# Changing a minibinder against an Alistipes putredinis adhesin domain

The surface this binder covers lies at the N-terminal end of its target, a putative auto-transporter adhesin head GIN domain-containing protein from Alistipes putredinis. It consists mainly of two beta strands joined by a short, glycine-rich loop.

Target sequence: MQNLVKASFIISGGSHAKISATCDTASIECSGGSELTLTGASANANIICSGGSRCYAYDFATETATVDISGGSDLEITVTGSLTGDNSGGSHIRYKGTPSYMNINNTGGSTTAAAE

Starting binder, 93 residues: DESYVPLPEIKFTNGNPIDIDITYPDGSKLKIRISPESKDSISFLAEYKGKSLLLIFDKDGKIIKEKQKADDNDEDIKSIKKQIEEQYKKQNQ

Predicted structure:
Amino acid sequence: MQNLVKASFIISGGSHAKISATCDTASIECSGGSELTLTGASANANIICSGGSRCYAYDFATETATVDISGGSDLEITVTGSLTGDNSGGSHIRYKGTPSYMNINNTGGSTTAAAE
Amino acid sequence: DESYVPLPEIKFTNGNPIDIDITYPDGSKLKIRISPESKDSISFLAEYKGKSLLLIFDKDGKIIKEKQKADDNDEDIKSIKKQIEEQYKKQNQ
Repeated sequence: MQNLVKASFIISGGSHAKISATCDTASIECSGGSELTLTGASANANIICSGGSRCYAYDFATETATVDISGGSDLEITVTGSLTGDNSGGSHIRYKGTPSYMNINNTGGSTTAAAE
Repeated sequence: DESYVPLPEIKFTNGNPIDIDITYPDGSKLKIRISPESKDSISFLAEYKGKSLLLIFDKDGKIIKEKQKADDNDEDIKSIKKQIEEQYKKQNQ
């Protein structure tokens, strides 16, 4: 598949989606109890999960991920370089890969942990 | 040699609308909104380079409505339509 420059996906309101994409930059927003399964790859990923949403992206390899996870949401992700952002409201981040840089601000009883 | 507007592979289930925005290397953009139209039908509204395509599918994967703002033989719209049909047919096997 031809690489896209930017791909943006907005899933809300209890929607369930499976998406396969290879792009330079992926922008994902999941909210309202929605679920996304993401496969493929990117150089950069910006991921926002809120309202009890779930993003399953172990099969989506990204070099640089910036995340904002809140409201009891769950993120699964594979990161090869950098994982940064905020994790709040009792939310959970599980990551695969061995990022060389990590800076996640965990608040409100939230957790970030390696899955391997 | 024909126009080809590559779309990401999308498989979806019931729910509220899904919004998809794609930027291509030449700077052009594709916007797709996937929405329920009724209990048993779903719509795809695509916008690309000032052109648009609306497709409504029934629960069996048949197109029950099609509307375009483009020339009848627009190659970009043909590419987008073909890919949406192919993906949706796979989903409703």

The binder lays a strand of its own along each target strand. Its first runs beside the target's His16 to Ser20, and its second beside the target's Leu4 to Ser12. All structures and outcomes here are computed, and none is a laboratory measurement of binding. Each round makes one change to the binder and compares it with the incumbent, the best design so far.

Round 1. What does I22R do on the binder's second strand? Ile22 rests against the target's Leu4 and Ala7. Result: The change is predicted to destabilize the complex severely. The calculation no longer finds a reliable placement for the binder, probably because a long, charged side chain is a poor match for this nonpolar patch.

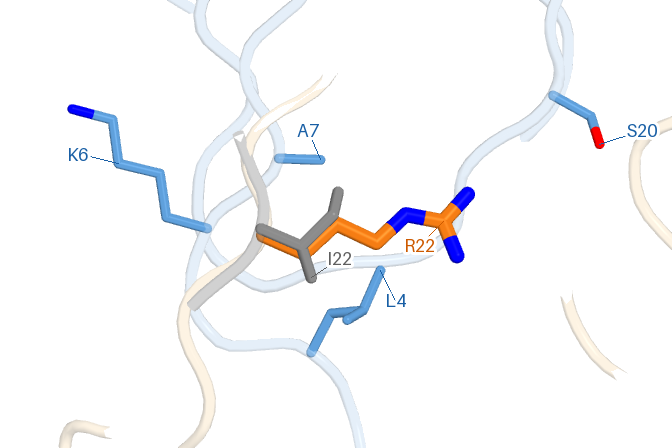
The I22R change with the target's Leu4, Lys6, Ala7 and Ser20, showing the old side chain in gray, the new one in orange and target residues in blue. Dashes in these pictures mark polar contacts in a single prediction; only those that persist from model to model count as bonds in the text.

Round 2. How does I18V, the removal of one carbon, fare on the same strand? The binder's Ile18 lies against the target's Ile11. Result: The design scores level with the incumbent and is not kept. Valine still reaches Ile11, although the binder's Pro8 loses contact with the target's Phe9. A smaller branched hydrocarbon appears sufficient.

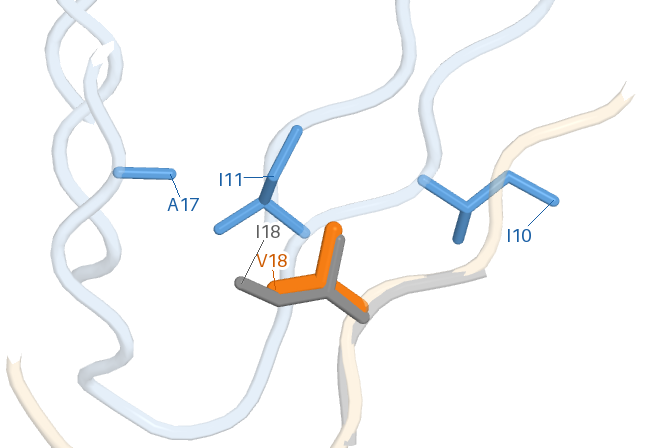
I18V beside the target's Ile10, Ile11 and Ala17.

Round 3. What happens with Y24W, which enlarges an aromatic side chain? The binder's Tyr24 sits against the target's Leu4, at the end of the second strand. Result: This variant is predicted to bind far worse. Its position on the target becomes uncertain. Tryptophan may be too bulky, and it also lacks tyrosine's hydroxyl group.

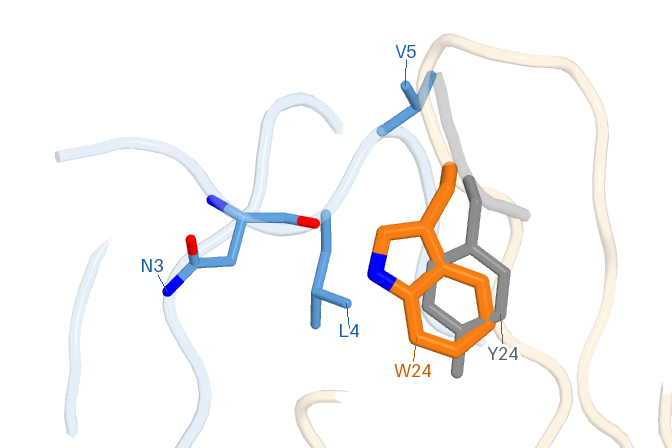
Y24W with the target's Asn3, Leu4 and Val5.

Round 4. How does the first strand respond to T13N? The binder's Thr13 hydrogen-bonds to the backbone of the target's His16. Result: The calculation has no real preference, so threonine stays. Asparagine preserves the hydrogen bonding and also leans against His16, but that extra contact brings no evident gain.

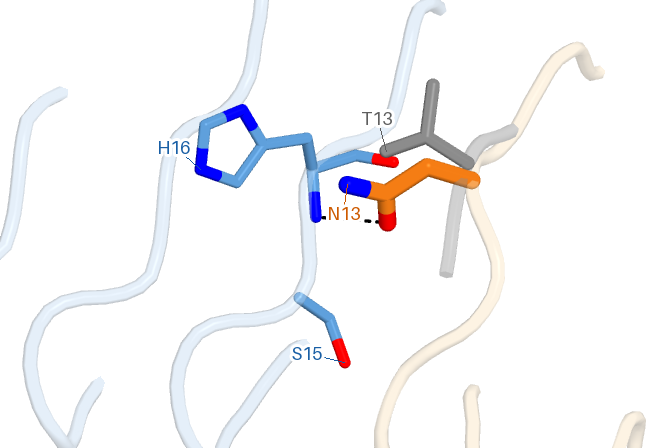
T13N near the target's Ser15 and His16.

Round 5. What about Y24F, which keeps the ring and removes the hydroxyl? The binder's Tyr24 is still in place against the target's Leu4. Result: The change is strongly disfavored by the calculation. Once again, no dependable bound arrangement emerges. Bulk alone cannot explain both substitutions, and their shared loss of the hydroxyl suggests that this group matters. The contacts show no target partner for it, so its role remains unclear.

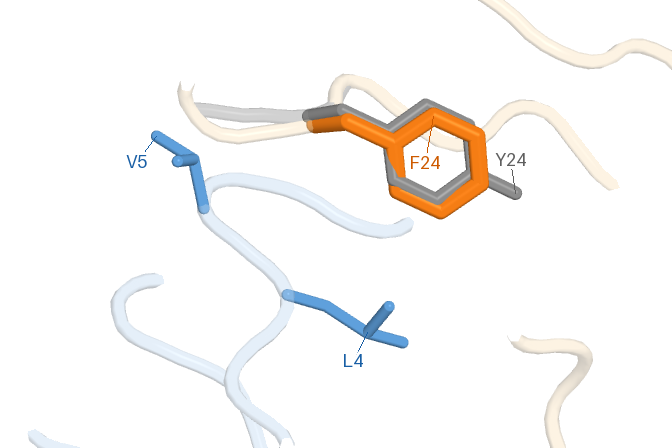
Y24F beside the target's Leu4 and Val5.

Round 6. What follows when F12L replaces a ring on the first strand with an aliphatic side chain? The binder's Phe12 only grazes the target's His16. Result: The change is expected to hurt. The binder can no longer be placed with confidence. So faint a contact hardly explains this, and the ring may instead help hold the binder's strand in shape.

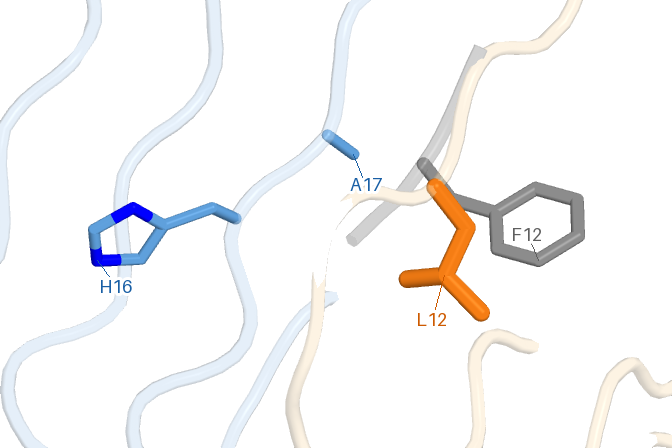
F12L with the target's His16 and Ala17.

Round 7. How does I18T compare with the incumbent? It puts a small polar residue where the binder's Ile18 meets the target's Ile11. Result: It scores below the incumbent. Threonine only brushes the target's Ile10 and Ile11, and the binder's Asp19 stops packing against the target's Ile10. Threonine is close in shape to the tolerated valine, so its polarity is the likely problem.

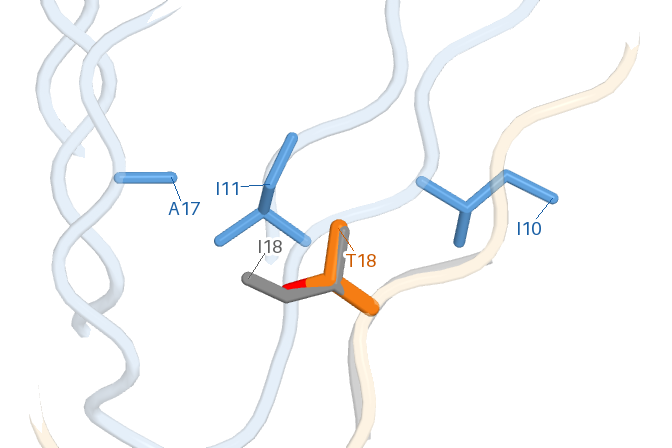
I18T near the target's Ile10, Ile11 and Ala17.

Round 8. What does the large ring of I10W do on the first strand? The binder's Ile10 makes only light contact with the target's Lys18 and Ile19. Result: Predicted binding is essentially unchanged, and isoleucine stays. Tryptophan touches the same residues just as lightly, so its added surface seems to go unused.

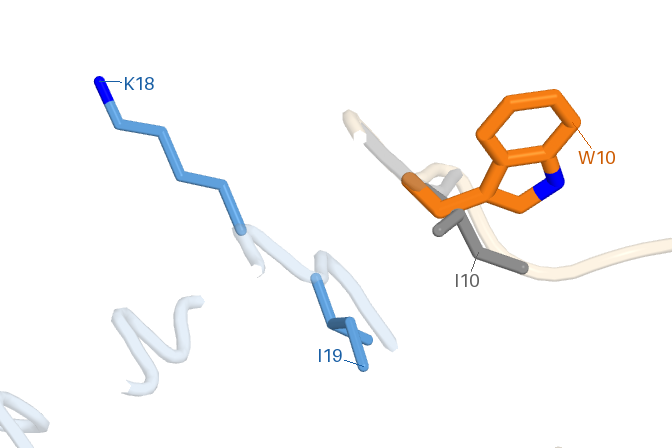
I10W alongside the target's Lys18 and Ile19.

Round 9. What is the effect of K11Y, one position along? The binder's Lys11 pairs with the target's Lys18 through a backbone hydrogen bond. Result: The variant is predicted to bind better and becomes the incumbent. The backbone bond persists, so the contacts offer no direct explanation. Plausibly, tyrosine removes repulsion between neighboring lysines, and it is also a residue well suited to beta strands.

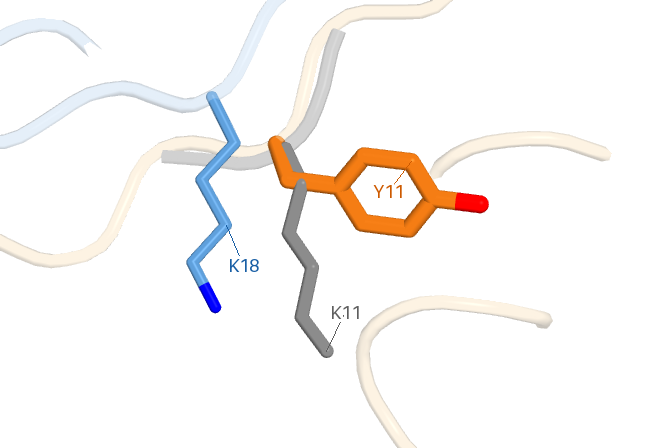
K11Y opposite the target's Lys18.

Round 10. How does E9Y fare in the loop just before that strand? The binder's Glu9 shares a backbone hydrogen bond with the target's Ser20. Result: The calculation rates the two designs about equally, and glutamate remains. Tyrosine makes the same bond, which suggests that this position contributes mainly through its main chain.

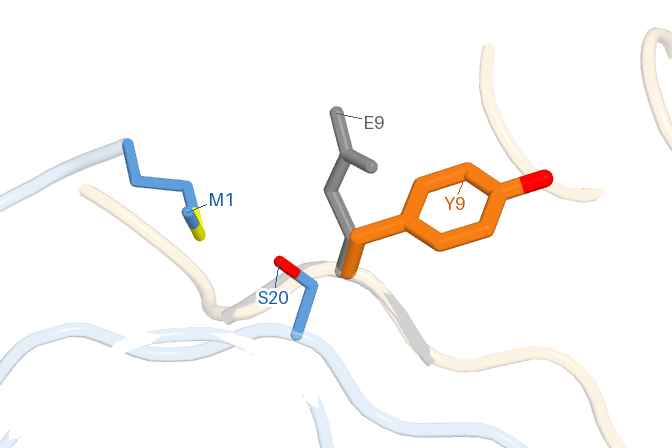
E9Y with the target's Met1 and Ser20.

Round 11. What comes of N16G, which removes the side chain at the start of the second strand? The binder's Asn16 lies against the target's Gly13, and its backbone hydrogen-bonds to the target's Ser15. Result: The change is expected to help, and it joins K11Y in the incumbent. Glycine makes only glancing contact with the target's Ser12, Gly13 and Ser15, so added contact is not the explanation. Its backbone freedom may let the binder turn more comfortably beside the target's loop.

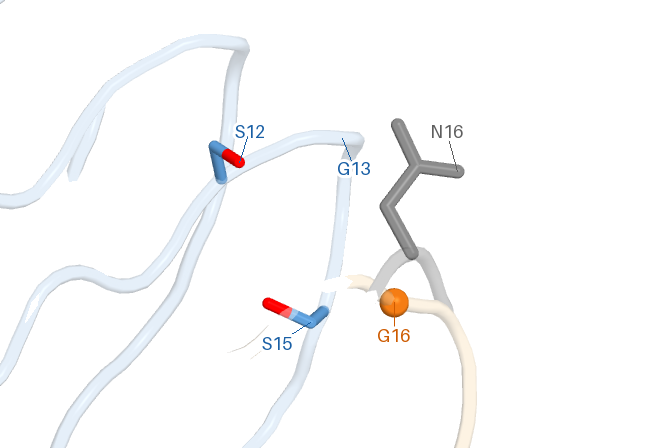
N16G near the target's Ser12, Gly13 and Ser15.

Round 12. What does D21L, a swap of charge for hydrocarbon, do in the middle of the second strand? The binder's Asp21 pairs with the target's Ser8, backbone to backbone. Result: The variant scores about the same as the incumbent and is set aside. Leucine keeps the pairing, while the binder's Asn14 gains a backbone bond to the target's His16. The side chain at position 21 appears to matter little.

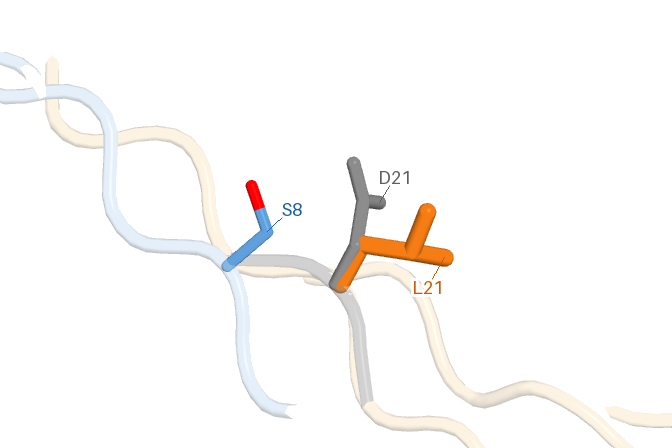
D21L opposite the target's Ser8.

Round 13. How does position 22 respond to I22V? The binder's Ile22 contacts the target's Leu4 and Ala7. Result: The change is predicted to be neutral, leaving the incumbent in place. Valine reaches both residues. Taken with the arginine result, this suggests that a compact, nonpolar side chain matters more here than its exact length.

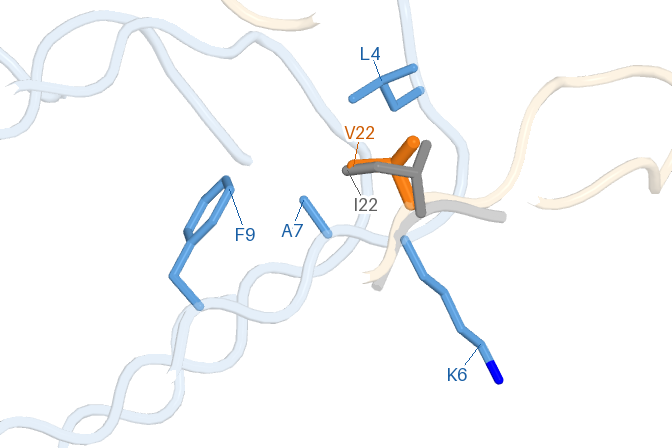
I22V with the target's Leu4, Lys6, Ala7 and Phe9.

Round 14. What happens when T13E brings a negative charge to the first strand? The binder's Thr13 still hydrogen-bonds to the backbone of the target's His16. Result: The calculation neither favors nor disfavors it, and threonine is retained. Glutamate keeps the main-chain pairing, gives up threonine's additional bond, rests against His16 and forms a salt bridge with the target's Lys18. The binder's Asn14 also gains a backbone bond to His16. These gains may be offset by the lost bond or by the cost of drawing charged groups out of water.

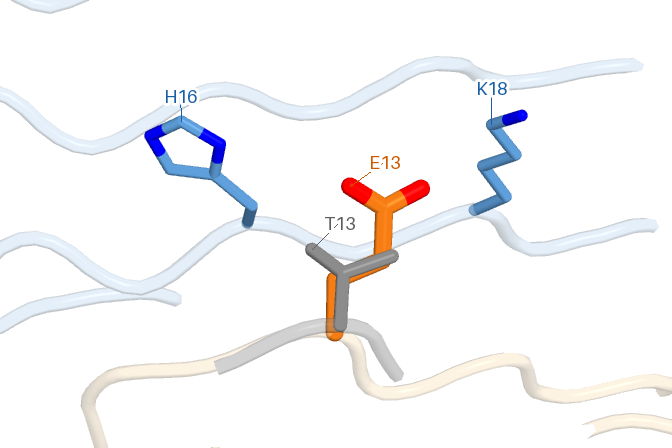
T13E beside the target's His16 and Lys18.

Round 15. What does N14I do in the loop between the binder's strands? In the incumbent, Asn14 lies against the target's His16. Result: The change is predicted to stabilize the complex and is carried forward with K11Y and N16G. Isoleucine itself only skims the target's Ser15, but other contacts shift. The binder's Gly15 and Gly16 gain hydrogen bonds from their backbones to the target's Ser15 and Ser12, respectively, and its Thr23 settles against the target's Lys6. Meanwhile, the binder's Tyr11 and Pro25 lose packing against the target's Lys18 and Val5. The benefit probably comes from repositioning the loop.

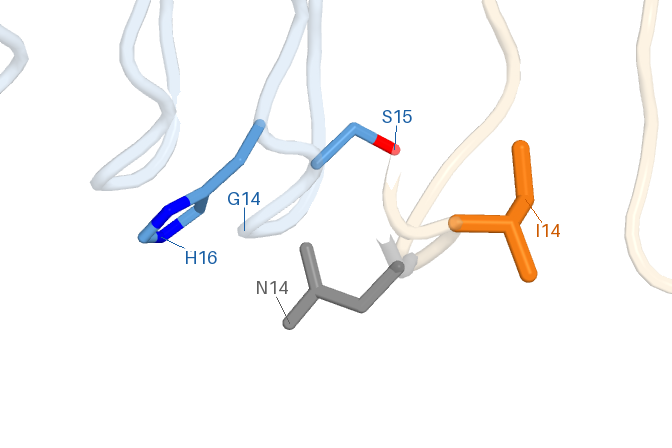
N14I near the target's Gly14, Ser15 and His16.

Round 16. How does I18L, which rearranges the same atoms, affect the design? The binder's Ile18 now contacts both Ile11 and Ser15 of the target. Result: Leucine is predicted to bind worse, so isoleucine stays. The contact with Ile11 survives, but the one with Ser15 disappears. Together with the valine and threonine variants, this suggests that the site prefers a side chain that is both nonpolar and beta-branched, meaning forked at its first carbon.

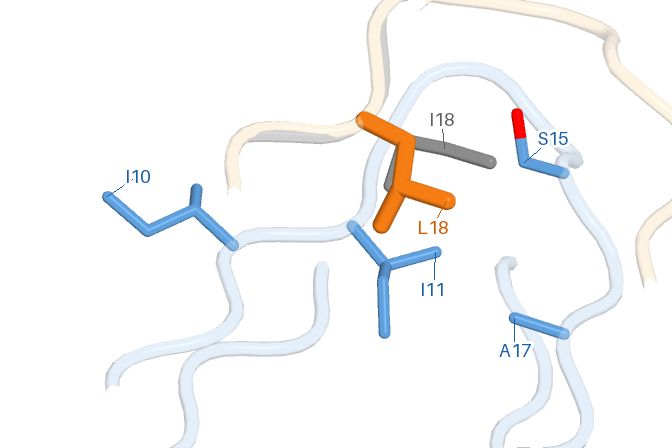
I18L with the target's Ile10, Ile11, Ser15 and Ala17.

Round 17. What is the effect of D19N, which removes a charge from the second strand? The binder's Asp19 shares a backbone hydrogen bond with the target's Ile10 and rests against that residue. Result: The design scores on a par with the incumbent and is not adopted. Asparagine preserves both interactions, so the charge seems dispensable.

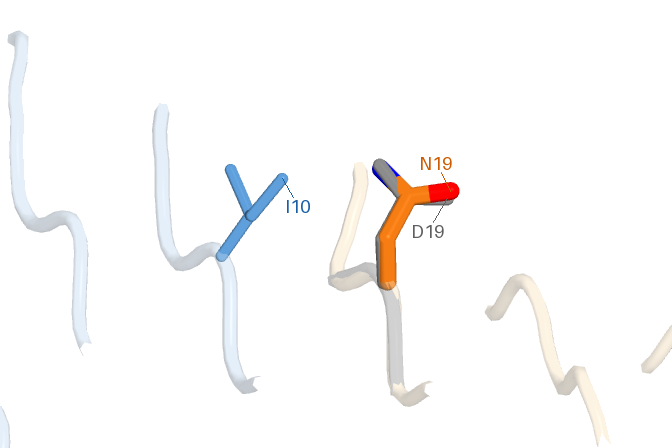
D19N opposite the target's Ile10.

The best design overall carries K11Y, N14I and N16G. It is predicted to bind far better than the starting binder, and its interface is modelled with confidence.

Final binder: DESYVPLPEIYFTIGGPIDIDITYPDGSKLKIRISPESKDSISFLAEYKGKSLLLIFDKDGKIIKEKQKADDNDEDIKSIKKQIEEQYKKQNQ

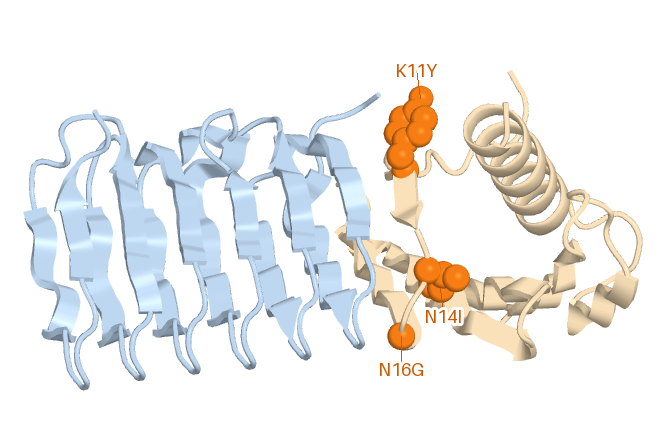
The whole final complex, with the target in pale blue, the binder in pale orange and side chains that differ from the start as orange spheres.

What does this target want from a binder? The predictions favor backbone pairing along both of its strands. Binder positions 9, 11 and 13 pair with the target's Ser20, Lys18 and His16, while positions 19, 21 and 23 pair with its Ile10, Ser8, Lys6 and Val5. The substitutions tried at 9, 13, 19 and 21 make little difference, even when they add a salt bridge. Position 11, opposite the target's Lys18, does better in the calculation with tyrosine than with lysine.

The predictions are stricter about the side chains in between. They favor isoleucine or valine at binder position 18, against the target's Ile11, and at 22, against its Leu4 and Ala7. They also favor keeping the binder's Phe12, which ends up against the target's Ala17, and Tyr24, against its Leu4. The binder's Ile20 lies on the target's Phe9 in both the starting and final models, but is untested. Beside the target's glycine-rich loop, the favored binder has isoleucine at 14 and glycine at 16, apparently for the backbone fit they allow.

The substitutions to avoid, according to the calculation, are leucine at 12, threonine or leucine at 18 and, above all, arginine at 22 or either phenylalanine or tryptophan at 24.